The target was a bacterial STAS domain-containing protein.

Target sequence: MSFKLENHENAKVVTVTESIFFDAVQDFDSAVQQAEEAGAKTVIIDLAGVEMICSSAITTIVKHHMSLQKSGNKLVIAGCNESVMKIMQLLGLNKLMTFADDLPAALKL

Starting binder sequence: MTEEEFDEYFKAQAKKYDPDEVSDKFADFFKKFLKSGISNDEEFEKFLKELYKFMKKVFEEMEKKKKK

Here is the predicted structure of the unmutated complex.
């Protein structure tokens, strides 16, 4: 499976183990939805294992950010490589969402 | 345009431009959609189409400025 769910004290971590292409976006969406429904105050999407990300995966992340924000909860994106971070920055998402350098940093937020 | 064609187009544009040149325009676009919400697959598909149109518009405008 391309996704791993872990429980931490105040956070649920969705770890992505391989690059997300359009075929896997529904499974990614379901994994993040599951973390969101678990009621965690903070959902962390760990992208440290991801080399490339497609446009529909990015919009899925934004969708869940909006849903979590409505519920008073927080989404943190951790571990973006240089290519992925540049894409996020071009889209202005670094101004709208919370990013951390890695999972340990995200857990401190 | 297919998602694969769009992603190739976007990657090519990302190599050309500094994020600071365009990021405010995209952030404004996302702020508008953050207020409306997305609740079903039909709204998600509409959002993707609007995003693709907006991104193409932004990069076409940047291309015109670069040629001056």
């Amino acid at each position: 499976m391309s996704f791993k769910l872990e429980n931490h004290e105040n956070a649920k971590v969705v770890t992505v183990t391989e690059s997300i292409f359009f075929d896997a976006v529904q499974d990614f969406d379901s994994a993040v939805q599951q973390a969101e429904e678990a009621g965690a105050k903070t959902v962390i999407i760990d992208l440290a294992g991801v080399e490339m990300i497609c446009s529909s995966a990015i919009t899925t992340i934004v969708k869940h950010h909006m849903s979590l924000q409505k519920s008073g909860n927080k989404l943190v994106i951790a571990g973006c490589n240089e290519s992925v971070m540049k894409i996020m920055q071009l889209l202005g998402l670094n101004k709208l969402m919370t990013f951390a350098d890695d999972l340990p940093a995200a857990l401190k937020l | 345009m297919t998602e694969e064609e769009f992603d190739e187009y976007f990657k090519a544009q990302a190599k050309k431009y500094d994020p600071d040149e365009v990021s405010d325009k995209f952030a404004d676009f996302f702020k508008k959609f953050l207020k409306s919400g997305i609740s079903n697959d039909e709204e998600f598909e509409k959002f993707l189409k609007e995003l693709y149109k907006f991104m193409k518009k932004v990069f076409e405008e940047m291309e015109k400025k670069k040629k001056k």

All structures and effects on binding described here were computed predictions rather than measurements.

## Mutant 1: Asp18 to Lys

The binder's loop residue Asp18, which only grazed the target's Leu90, was mutated to Lys. Binding was predicted to improve, and the mutant became the parent, the design on which subsequent mutations were made. Lys18 remained just as peripheral, while the binder's Leu48 gained contact with the target's Ser56. No direct interaction accounted for the benefit of reversing the charge.

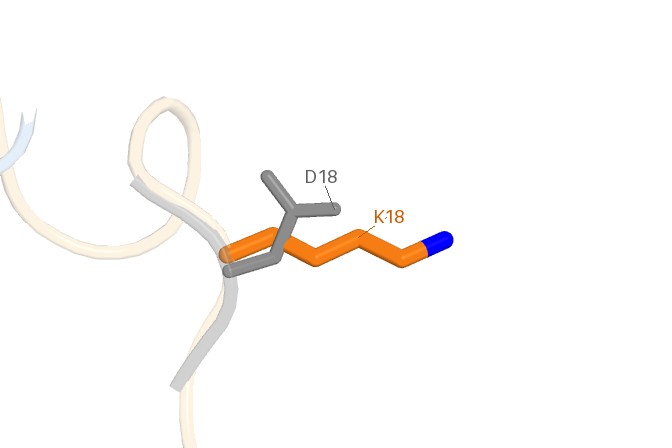
Asp18 to Lys, with no target residue near enough to draw; close-ups show the old side chain in gray, the new in orange and target residues in blue. These views use one predicted model apiece and draw its polar contacts as dashes; only those that persist from model to model count as bonds in the text.

## Mutant 2: Pro19 to Met

Pro19, a loop residue resting against the target's Lys86, Gln89 and Leu90, was changed to Met. The result was modelled as a far looser binder than the parent and was discarded. No reliable complex emerged. Proline restricts the backbone, and a flexible methionine may have left the loop less well organized.

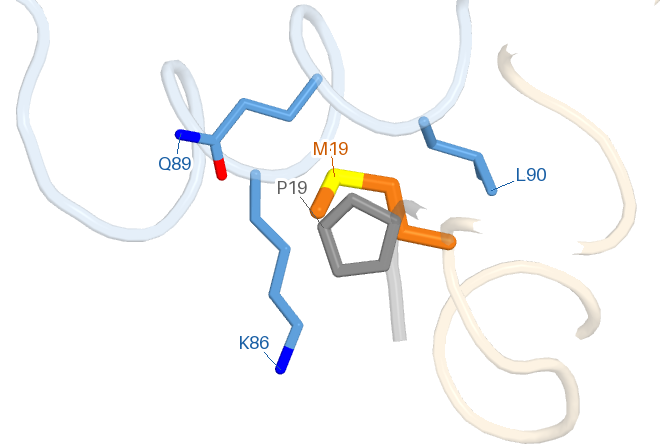
Pro19 to Met, beside the target's Lys86, Gln89 and Leu90.

## Mutant 3: Ser39 to Asp

Ser39, in the binder's second loop and without stable target contact, was replaced by Asp. The model indicated essentially unaltered binding, and the parent was retained. Asp39 brushed the target's Lys70 but formed no salt bridge, so the complementary charges apparently contributed little.

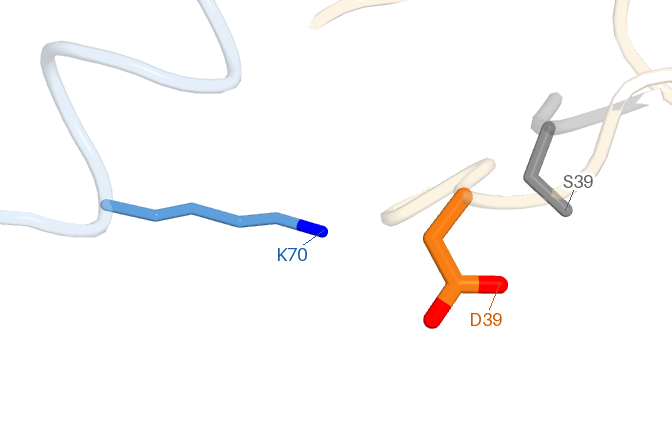
Ser39 to Asp, near the target's Lys70.

## Mutant 4: Gly37 to Leu

Gly37, in the same loop and also lacking steady target contact, was mutated to Leu. The predicted consequence was greatly weakened binding, and the mutation was dropped. The binder could not be placed with confidence. Glycine permits backbone angles unfavorable to other residues, which the turn after the second helix may have required.

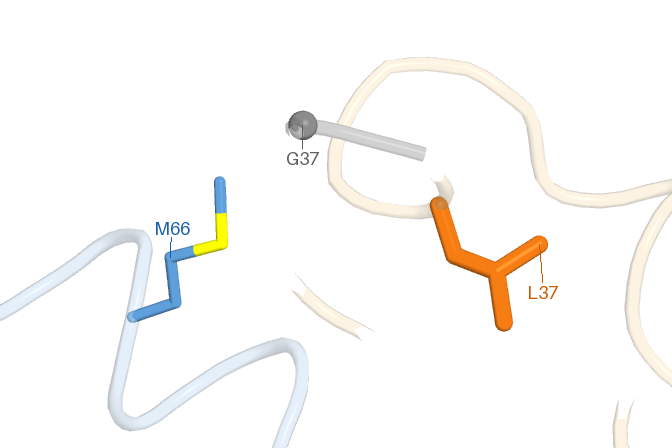
Gly37 to Leu, overlaid on the parent's pose near the target's Met66.

## Mutant 5: Pro19 to Ile

Pro19, which lay against the target's Lys86, Gln89 and Leu90, was now changed to Ile. Predicted binding deteriorated sharply, and proline was kept. Again there was no dependable binding pose. Since neither a flexible nor a branched hydrophobic side chain could substitute, the ring's shape or backbone constraint probably mattered more than hydrophobicity.

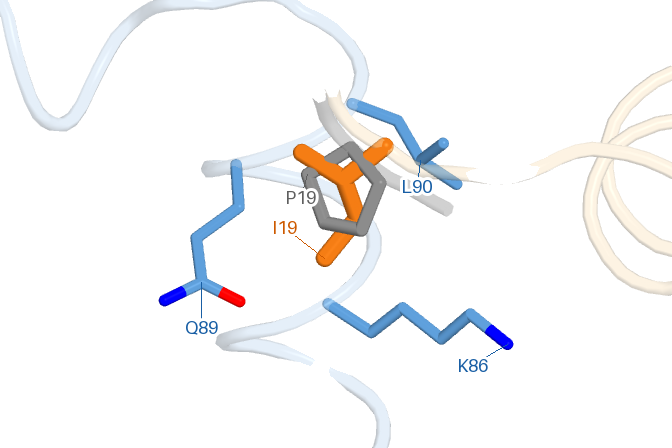
Pro19 to Ile, beside the target's Lys86, Gln89 and Leu90.

## Mutant 6: Phe10 to Leu, Val22 to Arg and Ser36 to Lys

Three binder mutations were combined: Phe10 to Leu in the first helix, and Val22 to Arg and Ser36 to Lys in the second. Phe10 had packed against the target's Ile87, Leu90 and Leu91, Val22 had touched Leu90, and Ser36 had no regular partner. The mutant was predicted to bind more tightly and became the parent.

Leu10 retained contact with the target's Ile87 and Leu91, whereas Arg22 and Lys36 made no steady contacts. The binder's Ala14 settled against the target's Lys86 and Ile87. The smaller leucine may have let the first helix seat differently, but this comparison could not assign credit to any one mutation.

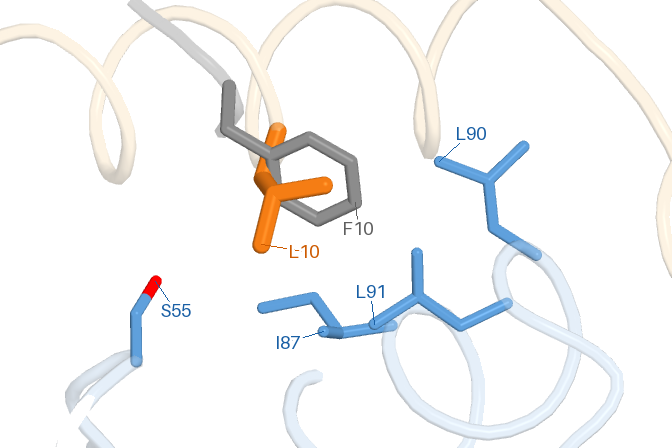
Phe10 to Leu, with the target's Ser55, Ile87, Leu90 and Leu91.

## Mutant 7: Phe6 to Asn

Phe6, which packed against the target's Ser55 from the first helix, was mutated to Asn. Modelling indicated severely impaired binding, so the parent stood. No convincing complex was obtained. A small polar amide probably could not replace the ring's packing surface, and asparagine is also a poor helix former.

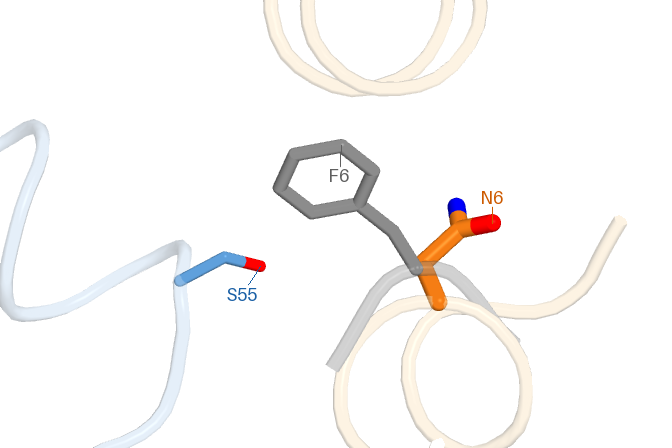
Phe6 to Asn, beside the target's Ser55.

## Mutant 8: Ile38 to Val

The loop residue Ile38, in marginal contact with the target's Thr59, was shortened to Val. The computed consequence was greatly strengthened binding, and this mutant became the parent. Val38 had no steady target contact, but the binder's Phe33 now packed against the target's Thr59, and its Leu34 against Lys63. Removing a methyl group may have allowed the end of the second helix to fit the target more closely.

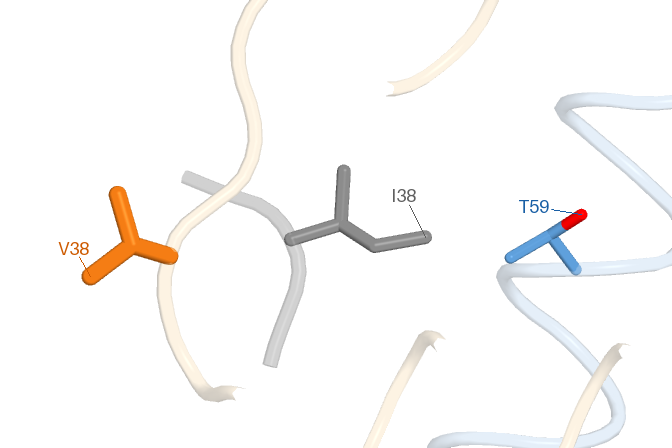
Ile38 to Val, near the target's Thr59.

## Mutant 9: Leu34 to Phe

Leu34, packed from the second helix against the target's Thr59, Val62, Lys63 and Met66, was enlarged to Phe. Binding was expected to deteriorate greatly, and the mutation was not adopted. Phe34 kept the other partners but lost the target's Met66, as did the binder's neighboring Lys35. The rigid ring probably fitted this helical face less well than leucine.

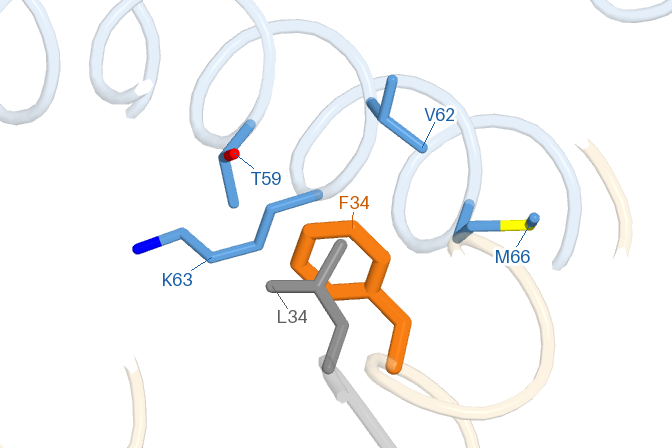
Leu34 to Phe, with the target's Thr59, Val62, Lys63 and Met66.

## Mutant 10: Glu3 to Asp

Glu3, in the first helix, was shortened to Asp. It had packed against the target's Cys54 and Ser56 and hydrogen-bonded to the backbone of Ser55 and Ser56 and the side chain of Ser56. The mutant was modelled as a much looser binder and was set aside. Its position on the target was uncertain. Charge was conserved, suggesting that glutamate's length was needed to reach the start of this target helix, where exposed backbone amides favor a carboxylate.

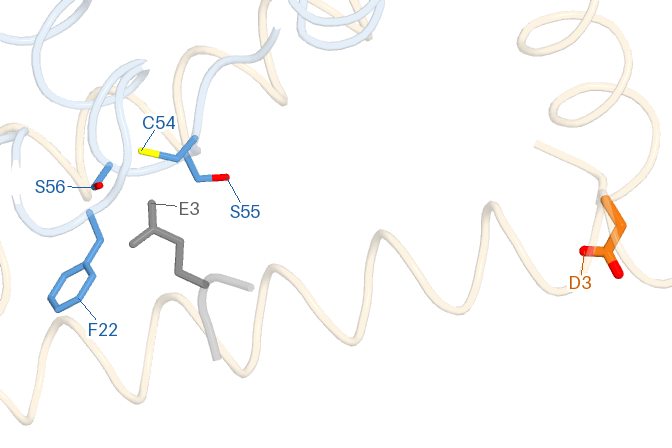
Glu3 to Asp, overlaid on the parent's pose with the target's Phe22, Cys54, Ser55 and Ser56.

## Mutant 11: Asp24 to Gly, Leu34 to Phe and Lys53 to Glu

Asp24 to Gly and Leu34 to Phe, in the second helix, were combined with Lys53 to Glu in the third. Asp24 had formed a salt bridge with the target's Lys95, Leu34 had contacted Thr59, Val62, Lys63 and Met66, and Lys53 had no stable partner. The model indicated impaired binding, and the parent was kept.

The salt bridge disappeared, Phe34 touched only the target's Thr59 and Lys63, and Glu53 found no partner. The decline was milder than with Phe34 alone, which the contacts did not explain, so the salt bridge's value remained unresolved.

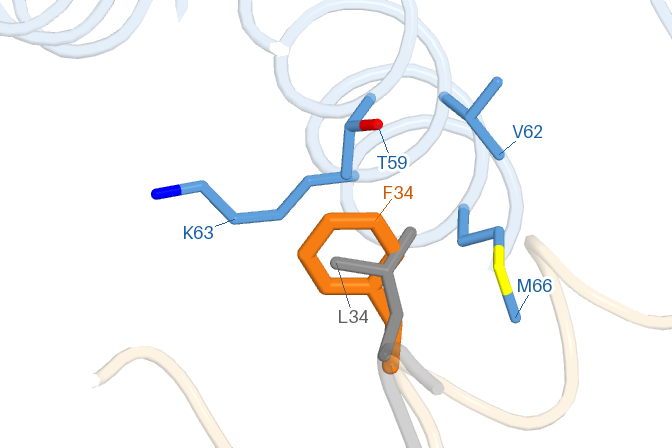
Leu34 to Phe in the triple mutant, with the target's Thr59, Val62, Lys63 and Met66.

## Mutant 12: Lys31 to Ala

Lys31, lying against the target's Met66 from the second helix, was truncated to Ala. The predicted consequence was a large loss of binding, and lysine was retained. The model gave no trustworthy pose. Lysine's long aliphatic stem may have provided cover for the methionine that alanine could not, although the lost charge could also have mattered.

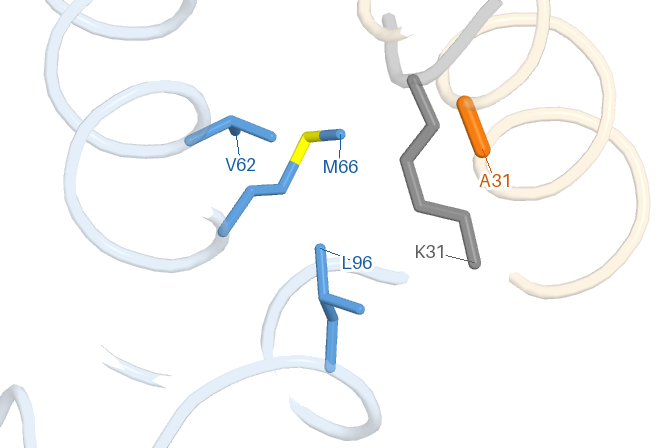
Lys31 to Ala, overlaid on the parent's pose with the target's Val62, Met66 and Leu96.

## Mutant 13: Ser23 to Ile, Leu34 to Ala and Met55 to Ile

This mutant carried Ser23 to Ile, Leu34 to Ala and, in the third helix, Met55 to Ile. Ser23 had hydrogen-bonded to the backbone of the target's Leu90, Leu34 had covered the patch from Thr59 to Met66, and Met55 had packed against the target's Leu90 and Leu91. Predicted binding fell steeply, and the combination was rejected. No reliable complex was found. The missing hydroxyl, reduced packing and added branching were all plausible causes and could not be separated.

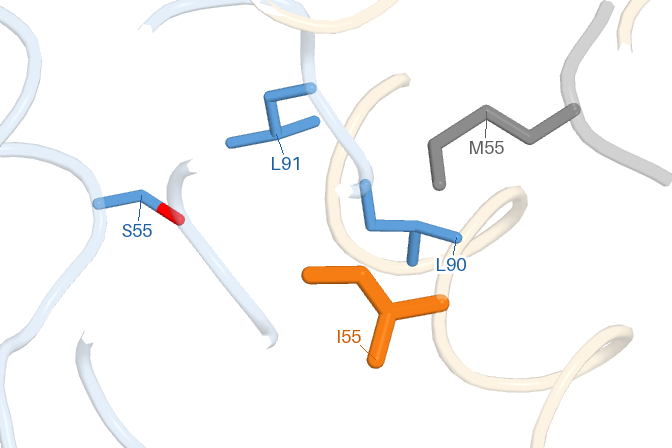
Met55 to Ile in the triple mutant, overlaid on the parent's pose with the target's Ser55, Leu90 and Leu91.

## Mutant 14: Glu3 to Asp, Lys31 to Ala and Met55 to Ala

The binder's Glu3 was changed to Asp, and its Lys31 and Met55 to Ala. These residues had contacted the target at Cys54 to Ser56, at Met66, and at Leu90 and Leu91, respectively. The mutant was computed to bind far more loosely than the parent and was discarded. It could not be confidently positioned. Asp3 and Ala31 had each produced this outcome alone, so the role of Met55 could not be judged.

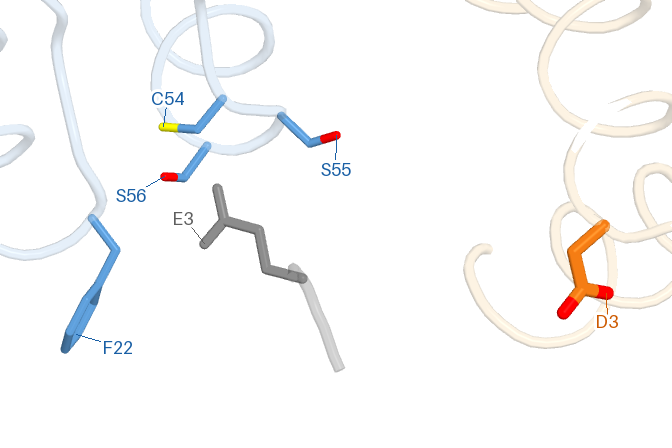
Glu3 to Asp in the triple mutant, overlaid on the parent's pose with the target's Phe22, Cys54, Ser55 and Ser56.

## Mutant 15: Ser39 to Asp

Ser39, still without steady target contact, was mutated to Asp in the current parent. Modelling indicated greatly impaired binding, and serine was kept. Asp39 found no partner, and the binder's Lys31, Phe33 and Leu34 lost contact with the target's Met66, Thr59 and Lys63, respectively. Because the same mutation had been neutral earlier, its effect seemed to depend on background, perhaps through disturbing the fit that accompanied Val38.

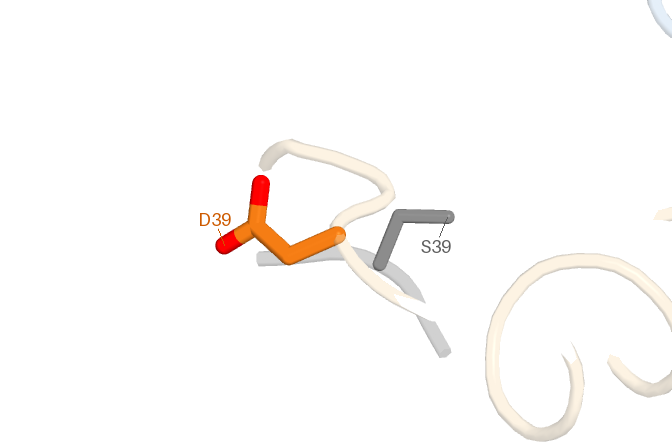
Ser39 to Asp, with no target residue near enough to draw.

## Mutant 16: Arg22 to Val

The binder's Arg22, which had no steady target contact, was returned to the original Val. The predicted consequence was much weaker binding, so arginine remained. Val22 regained contact with the target's Leu90, but the binder's Ser23 and Ala27 lost their hydrogen bonds to the backbone of Leu90 and Leu91, respectively. Arginine therefore mattered in this background, possibly by favoring a placement of the second helix that allowed those bonds.

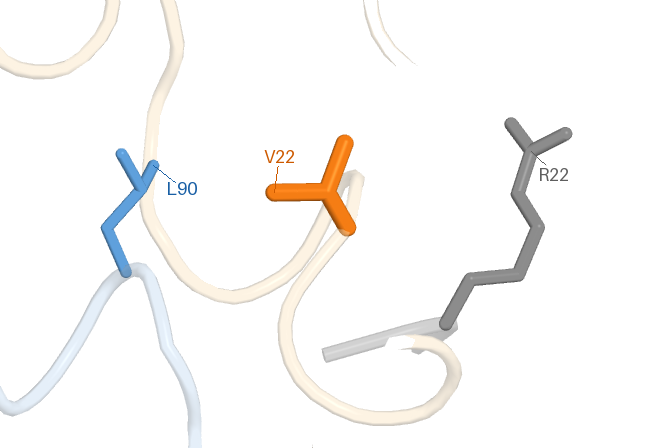
Arg22 to Val, beside the target's Leu90.

## Mutant 17: Leu48 to Lys

Leu48, a third-helix residue that just reached the target's Ser55, was changed to Lys. Binding was expected to worsen greatly, and the parent was retained. Lys48 packed against and hydrogen-bonded to the target's Ser56, but the binder's Glu3 lost its packing there and its bond to the target's Ser55 backbone. The binder's Leu10 also left the target's Ile87. The new interaction probably came at the expense of a better anchor.

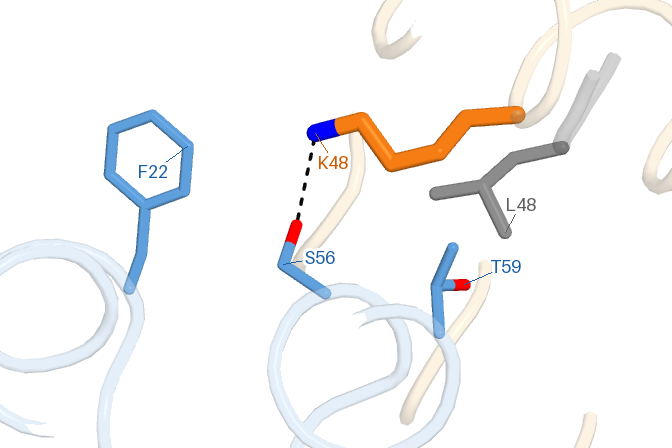
Leu48 to Lys, with the parent overlaid on the mutant's pose and the target's Phe22, Ser56 and Thr59 shown.

## What the predictions favored

The best design was mutant 8, carrying Phe10 to Leu, Asp18 to Lys, Val22 to Arg, Ser36 to Lys and Ile38 to Val. Its interface was modelled with confidence, and it was predicted to bind far better than the starting design.

Final binder sequence: MTEEEFDEYLKAQAKKYKPDERSDKFADFFKKFLKKGVSNDEEFEKFLKELYKFMKKVFEEMEKKKKK

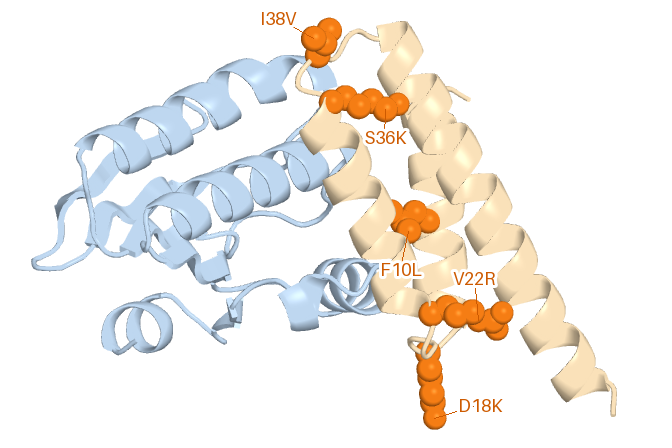
The final complex, with the target in pale blue, the binder in pale orange and side chains differing from the start as orange spheres.

The predictions favored a binder engaging three target regions. At Cys54 to Ser56, they favored hydrogen-bonding carboxylates, from the binder's Glu3 and Asp7, beside the ring of Phe6. The target's Ile87, Leu90 and Leu91 were covered by hydrophobic side chains from the binder's Leu10, Ala14, Phe26, Phe30, Met55 and Phe59. Along that patch's edge, the binder's Ser23 and Ala27 bonded to the target backbone and its Asp24 paired with the target's Lys95, although none was tested alone. The target's helical face from Thr59 to Met66 was best served by leucine at binder position 34 and lysine at 31, with Phe30, Phe33 and Phe44 around the target's Thr59.

At the periphery, the predictions favored the binder's Lys18, Pro19, Arg22, Gly37, Val38 and Ser39, probably largely for indirect effects on fit. They argued against shortening Glu3 or Lys31, making Phe6 small and polar, putting an aromatic ring at position 34, and adding contacts, as with Val22 or Lys48, at the cost of hydrogen bonds to the target backbone.